The target is a NUDIX hydrolase domain-like protein from Mycena: MPQSFTFDDSLRKYAIPRDAFLKTLDSQYDKLVVGIVIPQKDSDRTRILYVQRAATEHHYPNSYEIPGGKVDAEDETVLHAAVRETFEETGLRVVHLAGEFEALSYTTESFSADGKPVVRASLQLNFVARVEAFEPVTLNPLEHQTYTWVAEDEVEDLPSSVEMKGVMRNVFKYLRHTTM

The starting design is a 93-residue minibinder: MKKYKVEVIYSFDSPNGEPAEYEFTTEGEADDDLTELVKDAAEELAKNMGLDVDEILDKVEPEQVGDTSAYIAKLENGVVKILLTELTEEDLQ

A model of the two together, with the target as the first chain:
Amino acid sequence: MPQSFTFDDSLRKYAIPRDAFLKTLDSQYDKLVVGIVIPQKDSDRTRILYVQRAATEHHYPNSYEIPGGKVDAEDETVLHAAVRETFEETGLRVVHLAGEFEALSYTTESFSADGKPVVRASLQLNFVARVEAFEPVTLNPLEHQTYTWVAEDEVEDLPSSVEMKGVMRNVFKYLRHTTM
Amino acid sequence: MKKYKVEVIYSFDSPNGEPAEYEFTTEGEADDDLTELVKDAAEELAKNMGLDVDEILDKVEPEQVGDTSAYIAKLENGVVKILLTELTEEDLQ
């Protein structure tokens, strides 16, 4: 279960439930997703937790991504969803949400219970998290097969989408200009 | 007989070539043999999405992940996951 956490004051706008947040954006999005960057500093550089999608996934099998997932209506706030998703996907416990960087938007198709297509406009918010401990990382093998702590110069060597490579460039730019 | 949550997730490419997903959740009962629950889930999915149930059942590979019995079939244009998790008295409150 998620623990209590703190967050930087700049993130207060996200300390509201999903539907309230979407309403502040004139309800132009149907779905809200969070992506979570977990930086680990060592003596020579900053590394970010990067998880590899399961080979059994139909879309982007074996592709690396930052942890993340859908914000549910039941999440107390958007920030709570980021903490919950981090724990569910990695086993790591967020103690502080330190900031955000460039969001992205996209469309997807979902299908209703009777098989009819529904087009969804989606927004992904990207947060930087500090965790209580960097290990153990515990993955759900139905979703992710392995992980690595990736440095900026290693990102291009790993399989990932063009969009995720863009996310990674943005986060490393963010980290150079902050004291994370 | 035990009660199970049955989650069905079908990931595929829509006719427009975009990523698509269809999912539903149901419940069922079984003893130690989960075969009928898997067959029922595959039949419901196949009916709703126009799939070949025999192909799904021929291609499922079972895997145990924690408390979840997973049955995963790789189809030509997608992947079907049928996830069975035993429901406890706590889950049914």

The site combines target strands, including the stretch from Thr107 to Phe111, with loops carrying Thr56 to His59 and Asn140 to Leu142. At the start, the binder's Phe12, Ala20, Tyr22 and Met49 gather around target Phe111. Its Asp13 hydrogen-bonds to His58 and His59, its Lys81 forms a salt bridge with Glu57, and its Val65, Ala70 and Lys81's neighbour Leu83 rest against Leu142. Every structure, gain, loss and neutral effect described here is computed, not measured.

Problem: In round 1, what does changing Ala20 to Phe, in the binder's second strand, do?

Solution: The design ranks lower and is set aside. Ala20 lies against target Phe111, but the variant cannot be placed reliably on the target. The much larger ring may be hard to accommodate in this starting sequence.

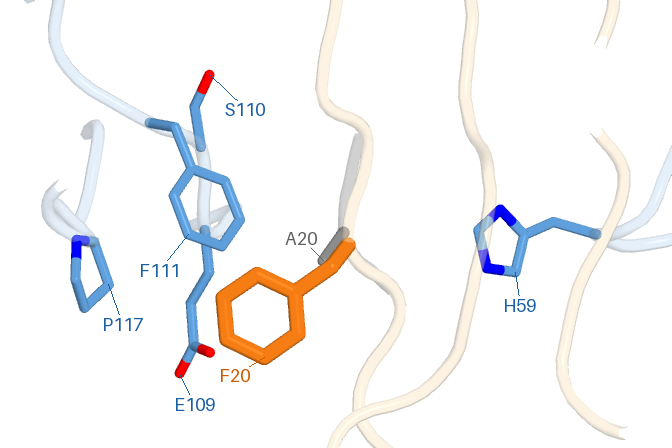
Ala20 to Phe near target His59, Glu109 and Phe111, with the old side chain gray, the new one orange and target residues blue. Throughout, dashed lines are the polar contacts of just the one model drawn; the text follows the consensus of the predictions, so the two can differ.

Problem: Round 2 changes Pro19 to Tyr in the second strand and Val65 to Phe in the third. How does the pair fare?

Solution: It is predicted to be tolerated, and the starting design remains the running best. Tyr19 keeps proline's contact with target His59, hydrogen-bonds to Tyr60 and pairs its backbone with Glu109. Phe65 meets Pro141 and Leu142, just as valine does. Binder Lys81 loses its hydrogen bond to the Leu142 backbone, which may offset the additions.

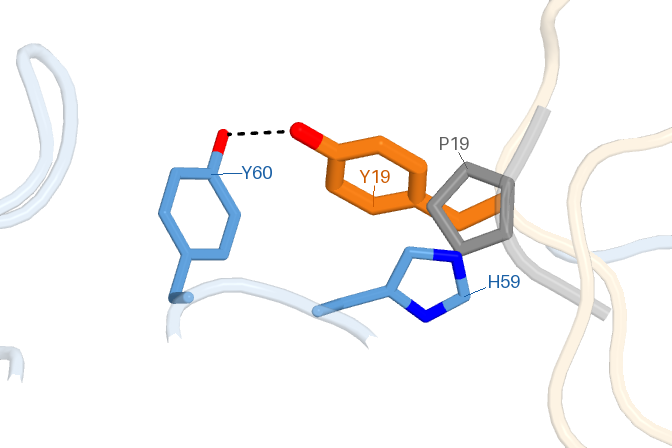
Pro19 to Tyr, with target His59 and Tyr60.

Problem: What follows in round 3 from Gly78 to Glu, in the fifth strand?

Solution: A large predicted loss follows, so glycine stays. Gly78 only grazes target His58, and the variant has no dependable binding geometry. Glycine may allow a close approach or a backbone shape that glutamate does not.

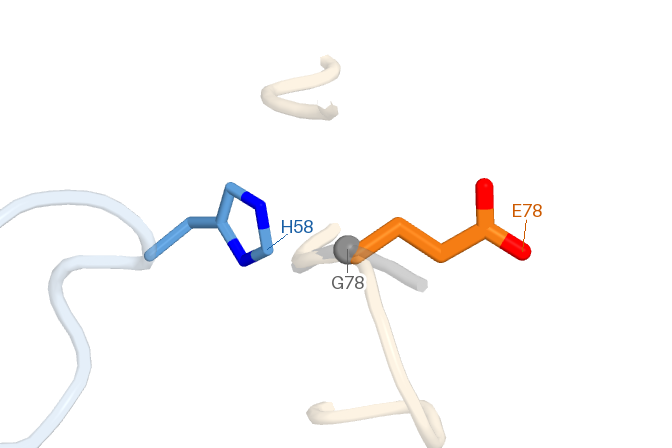
Gly78 to Glu, with target His58.

Problem: Round 4 makes two replacements in the first strand, Phe12 to Tyr and Ser14 to Asp. What is the effect?

Solution: Predicted affinity falls, and neither is kept. Phe12 leans on target Phe111 and bonds to His59 through its backbone, while Ser14 brushes Glu109. The variant's placement is uncertain. Aspartate could repel Glu109, or the tyrosine hydroxyl could suit its nonpolar surroundings poorly.

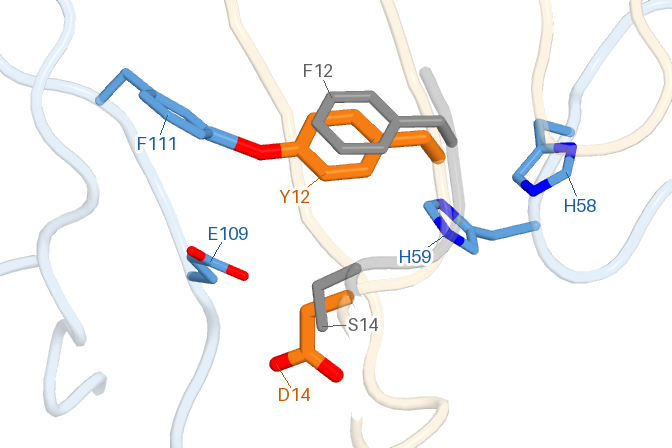
Phe12 to Tyr and Ser14 to Asp, with target His58, His59, Glu109 and Phe111.

Problem: How does the binder respond to Gly78 to Asn in round 5?

Solution: It is predicted to bind much more weakly, and the replacement is dropped. Again no reliable complex emerges. Since neutral asparagine fails as glutamate does, the likelier issue beside target His58 is space or backbone shape rather than charge.

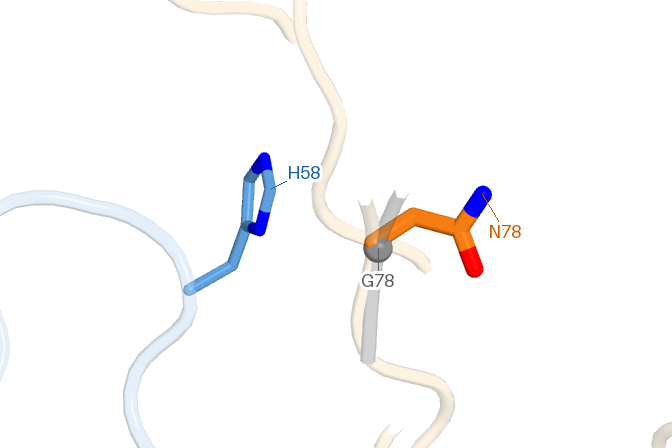
Gly78 to Asn, with target His58.

Problem: Round 6 combines Phe12 to Met with Glu21 to Asp, in the second strand. Where does it rank?

Solution: It ranks about level, leaving the running best unchanged. Met12, also hydrophobic, preserves phenylalanine's contacts with target His59 and Phe111. Asp21 trades a backbone pairing with Phe111 for a hydrogen bond to His59. Binder Ala20 gains a backbone bond to His59, while Asp13 loses its bond there and Leu83 leaves Leu142. The exchanges appear to balance.

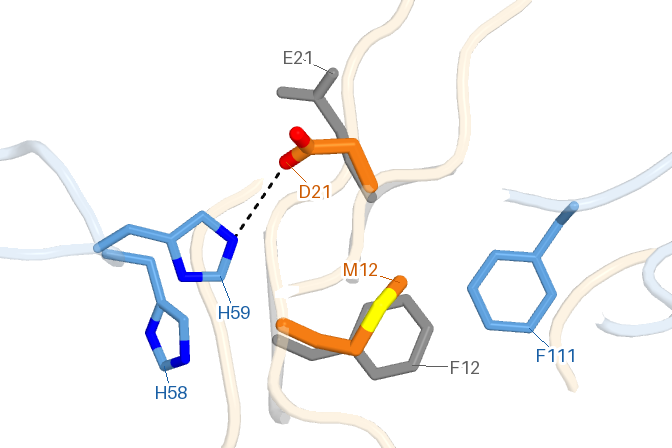
Phe12 to Met and Glu21 to Asp, with target His58, His59 and Phe111.

Problem: What comes of Glu63 to Met, in the third strand, in round 7?

Solution: This is predicted to be advantageous and becomes the running best. Glu63 has no stable contact with the target, whereas Met63 settles against Leu142. A flexible, nonpolar side chain plausibly suits that leucine better than a carboxylate does. The backbones of binder Pro19 and Glu21 also gain hydrogen bonds to the backbone of target Glu109.

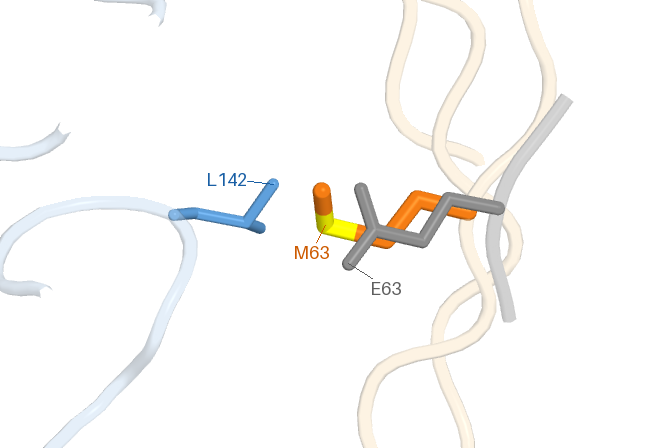
Glu63 to Met, with target Leu142.

Problem: Round 8 changes Ala20 to Asp and Met63 to Gln. What happens?

Solution: Predicted affinity falls sharply, and both are discarded. Ala20 and Met63 make nonpolar contacts with target Phe111 and Leu142, and the variant finds no trustworthy position. Polar groups probably suit these surfaces poorly, though either replacement could be responsible.

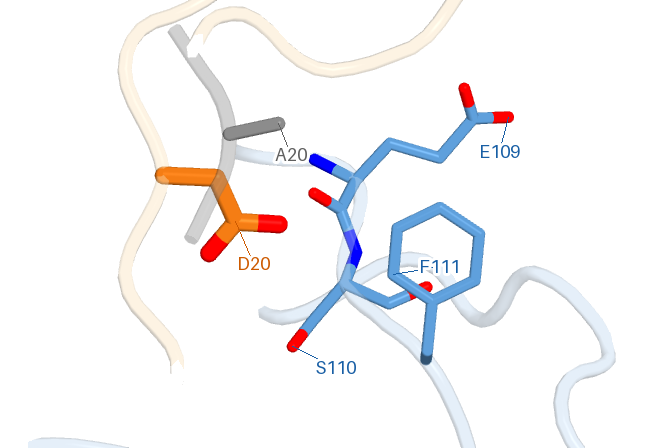
Ala20 to Asp, with target Glu109, Ser110 and Phe111.

Problem: In round 9, what results from Glu18 to Leu together with Ala20 to Phe, both in the second strand?

Solution: The result is a predicted gain, and both join Met63 in the running best. Glu18 only skims target Thr107, but Leu18 lies against Thr108, Glu109 and Val119, and it removes a negative charge from near Glu109. Phe20 extends alanine's contact with Phe111 to Glu109, Ser110 and Pro117. Binder Phe12 leaves Phe111, and Glu21 loses its backbone pairings. Because Phe20 alone ranks lower in round 1, its value seems to depend on context, perhaps Leu18, Met63 or both.

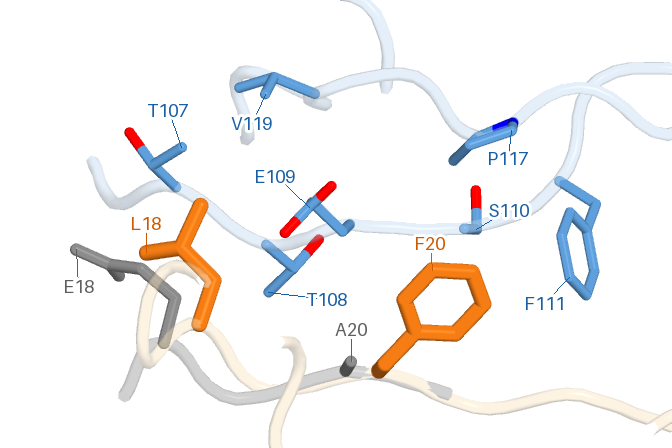
Glu18 to Leu and Ala20 to Phe, with target Thr107 to Phe111, Pro117 and Val119.

Problem: What do Phe12 to Gln and Met63 to Trp do in round 10?

Solution: They are predicted to be severely damaging and are not retained. Gln12 keeps the backbone bond to target His59, but Trp63 contacts Thr56 in place of Leu142. Although binder Ser11 now rests on His58, Asp13 loses its bond to that histidine and Leu18 leaves Thr108. The bulky indole may shift the interface, or glutamine may be too polar for position 12.

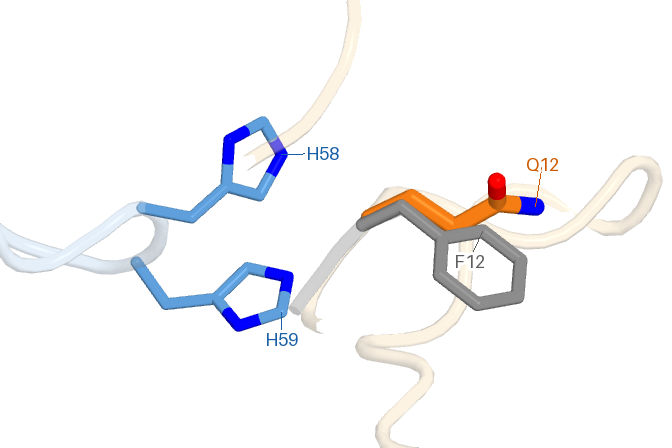
Phe12 to Gln, with target His58 and His59.

Problem: Round 11 changes Ser11 to Tyr in the first strand. How does it compare?

Solution: It ranks lower, so serine stays. Ser11 makes only glancing contact with target His58 and His59, and Tyr11 does much the same while also brushing Glu57. The ring adds no firm packing, but the contacts do not explain the loss.

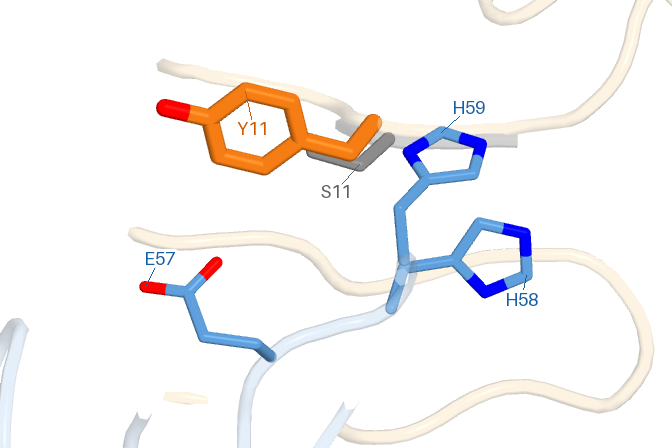
Ser11 to Tyr, with target Glu57, His58 and His59.

Problem: What about Ser11 to Val with Asn16 to Lys, a loop replacement, in round 12?

Solution: The variant is predicted to bind more tightly and becomes the running best. Val11 turns serine's light touch into packing against target His58, and its branched side chain is well suited to a strand. Lys16, like asparagine, only grazes Glu109, and also brushes Val119, though its positive charge may complement the glutamate. Binder Phe12 loses its backbone bond to His59. Neither replacement can be credited alone.

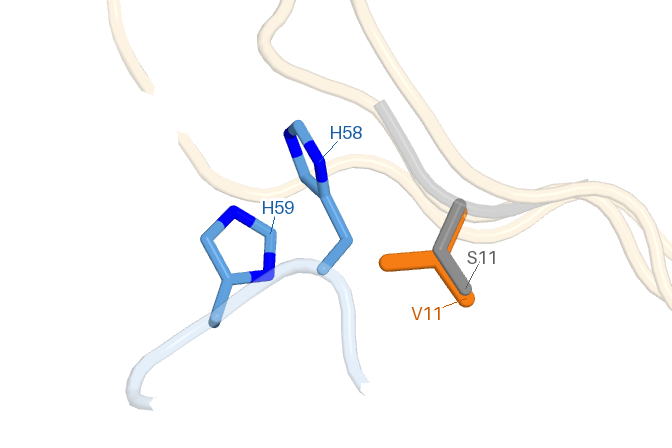
Ser11 to Val, with target His58 and His59.

Problem: In round 13, what is the effect of Glu21 to Ala?

Solution: The design ranks far lower, and glutamate is kept. Glu21 has only faint contact with target Lys70, Glu109 and Ser110, yet without it the binding arrangement becomes uncertain. Attraction to Lys70 is one possible reason, consistent with acidic Asp21 being tolerated in round 6.

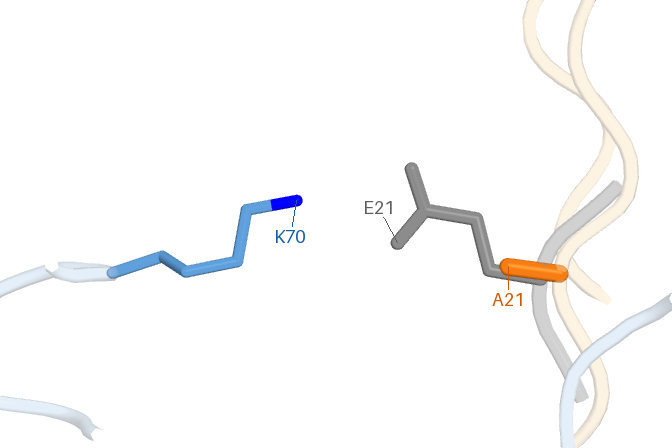
Glu21 to Ala, with target Lys70.

Problem: Round 14 changes Asp13 to Glu, in the first strand, and Phe20 to Val. What results?

Solution: A steep predicted loss rules out the pair, which yields no convincing complex. Asp13 hydrogen-bonds to target His58 and His59, and a longer side chain may misplace the carboxylate. Valine, meanwhile, probably cannot span the surface from Glu109 to Pro117 that Phe20 covers.

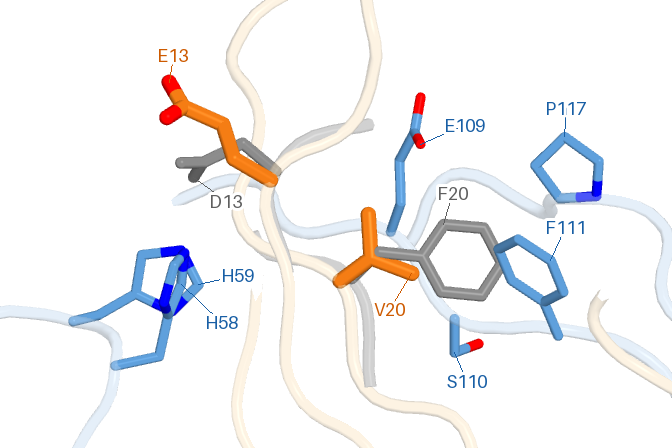
Asp13 to Glu and Phe20 to Val, with target His58, His59, Glu109, Phe111 and Pro117.

Problem: How do Glu21 to Arg and Ile72 to Ser, in the fourth strand, fare in round 15?

Solution: Predicted affinity drops steeply, so the running best stands. The variant cannot be positioned with confidence. Arginine would bring a positive charge near target Lys70, and serine would give up much of the nonpolar surface that Ile72 presents to Thr56. Either could matter.

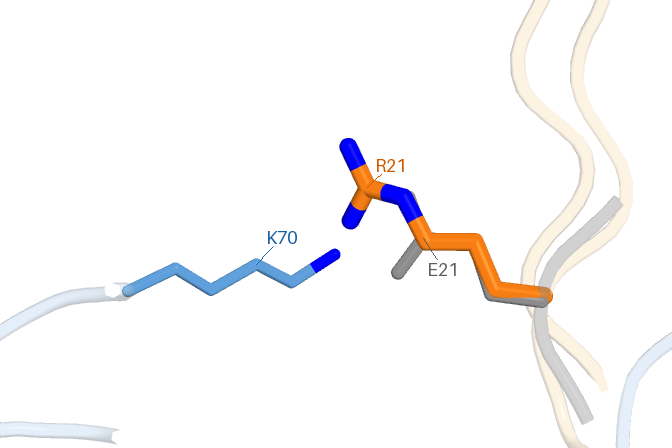
Glu21 to Arg, laid onto the earlier design's pose, with target Lys70.

Problem: Round 16 pairs Glu21 to Ser with Leu83 to Ile, in the fifth strand. What follows?

Solution: This pair is predicted to be very damaging and is dropped, with no reliable geometry to inspect. Isoleucine might fit target Leu142 less well than Leu83 does, but round 13 suggests that losing the acid at position 21 could suffice.

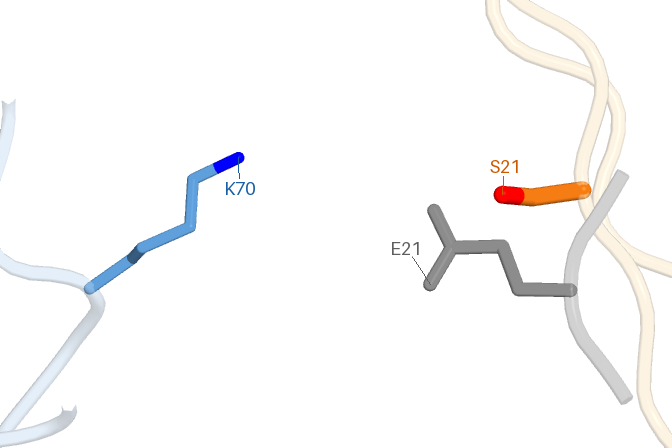
Glu21 to Ser, with target Lys70.

Problem: What do Ser14 to His and Phe20 to Tyr bring in round 17?

Solution: The variant ranks far lower and is not adopted. In the running best, Ser14 touches and hydrogen-bonds to target Glu109, while Phe20 lies across Glu109, Ser110, Phe111 and Pro117. With the new placement uncertain, crowding by histidine and a poorly accommodated tyrosine hydroxyl are both only possibilities.

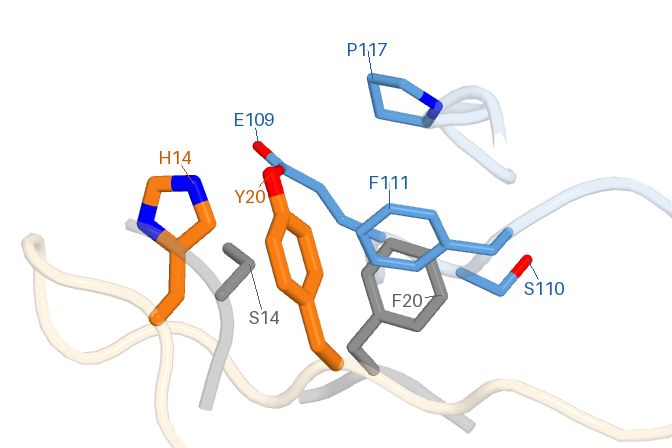
Ser14 to His and Phe20 to Tyr, with target Glu109, Ser110, Phe111 and Pro117.

The overall best design comes from round 12 and carries Ser11 to Val, Asn16 to Lys, Glu18 to Leu, Ala20 to Phe and Glu63 to Met. It ranks far higher than the start, and its interface is predicted with confidence.

Its sequence is: MKKYKVEVIYVFDSPKGLPFEYEFTTEGEADDDLTELVKDAAEELAKNMGLDVDEILDKVEPMQVGDTSAYIAKLENGVVKILLTELTEEDLQ

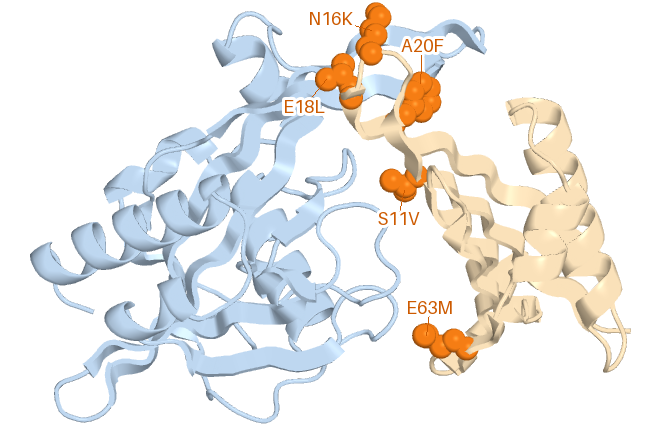
The whole final complex, with the target pale blue, the binder pale orange and side chains that differ from the start as orange spheres.

Against the target's strand from Thr107 to Phe111, the predictions favor a hydrophobic binder surface: Leu18 and Phe20 together, Tyr22 and Met49 on Phe111, and Pro19 pairing its backbone with Glu109. Small, polar Ser14 supplies a hydrogen bond to that glutamate.

At the target's histidine loop, they favor Asp13 bonding to His58 and His59, compact Val11 and Val79 against His58, and Gly78 bonding to it through the backbone. Binder Ile72 covers Thr56, Lys74 bonds to the Ala55 backbone, and Lys81 links Glu57 with the Leu142 backbone. Nonpolar Val65 and Leu83 cover Leu142. Methionine is favored at binder position 63, although its own contact is not evident in the final model, and an acid at position 21, despite its slight contacts.

The predictions argue against replacing Gly78, removing the charge at position 21 or placing tyrosine at position 11. More tentatively, since these replacements come only in pairs, they discourage lengthening Asp13, enlarging Ser14, exchanging Phe20 for a smaller or more polar residue, and putting glutamine or tryptophan at position 63.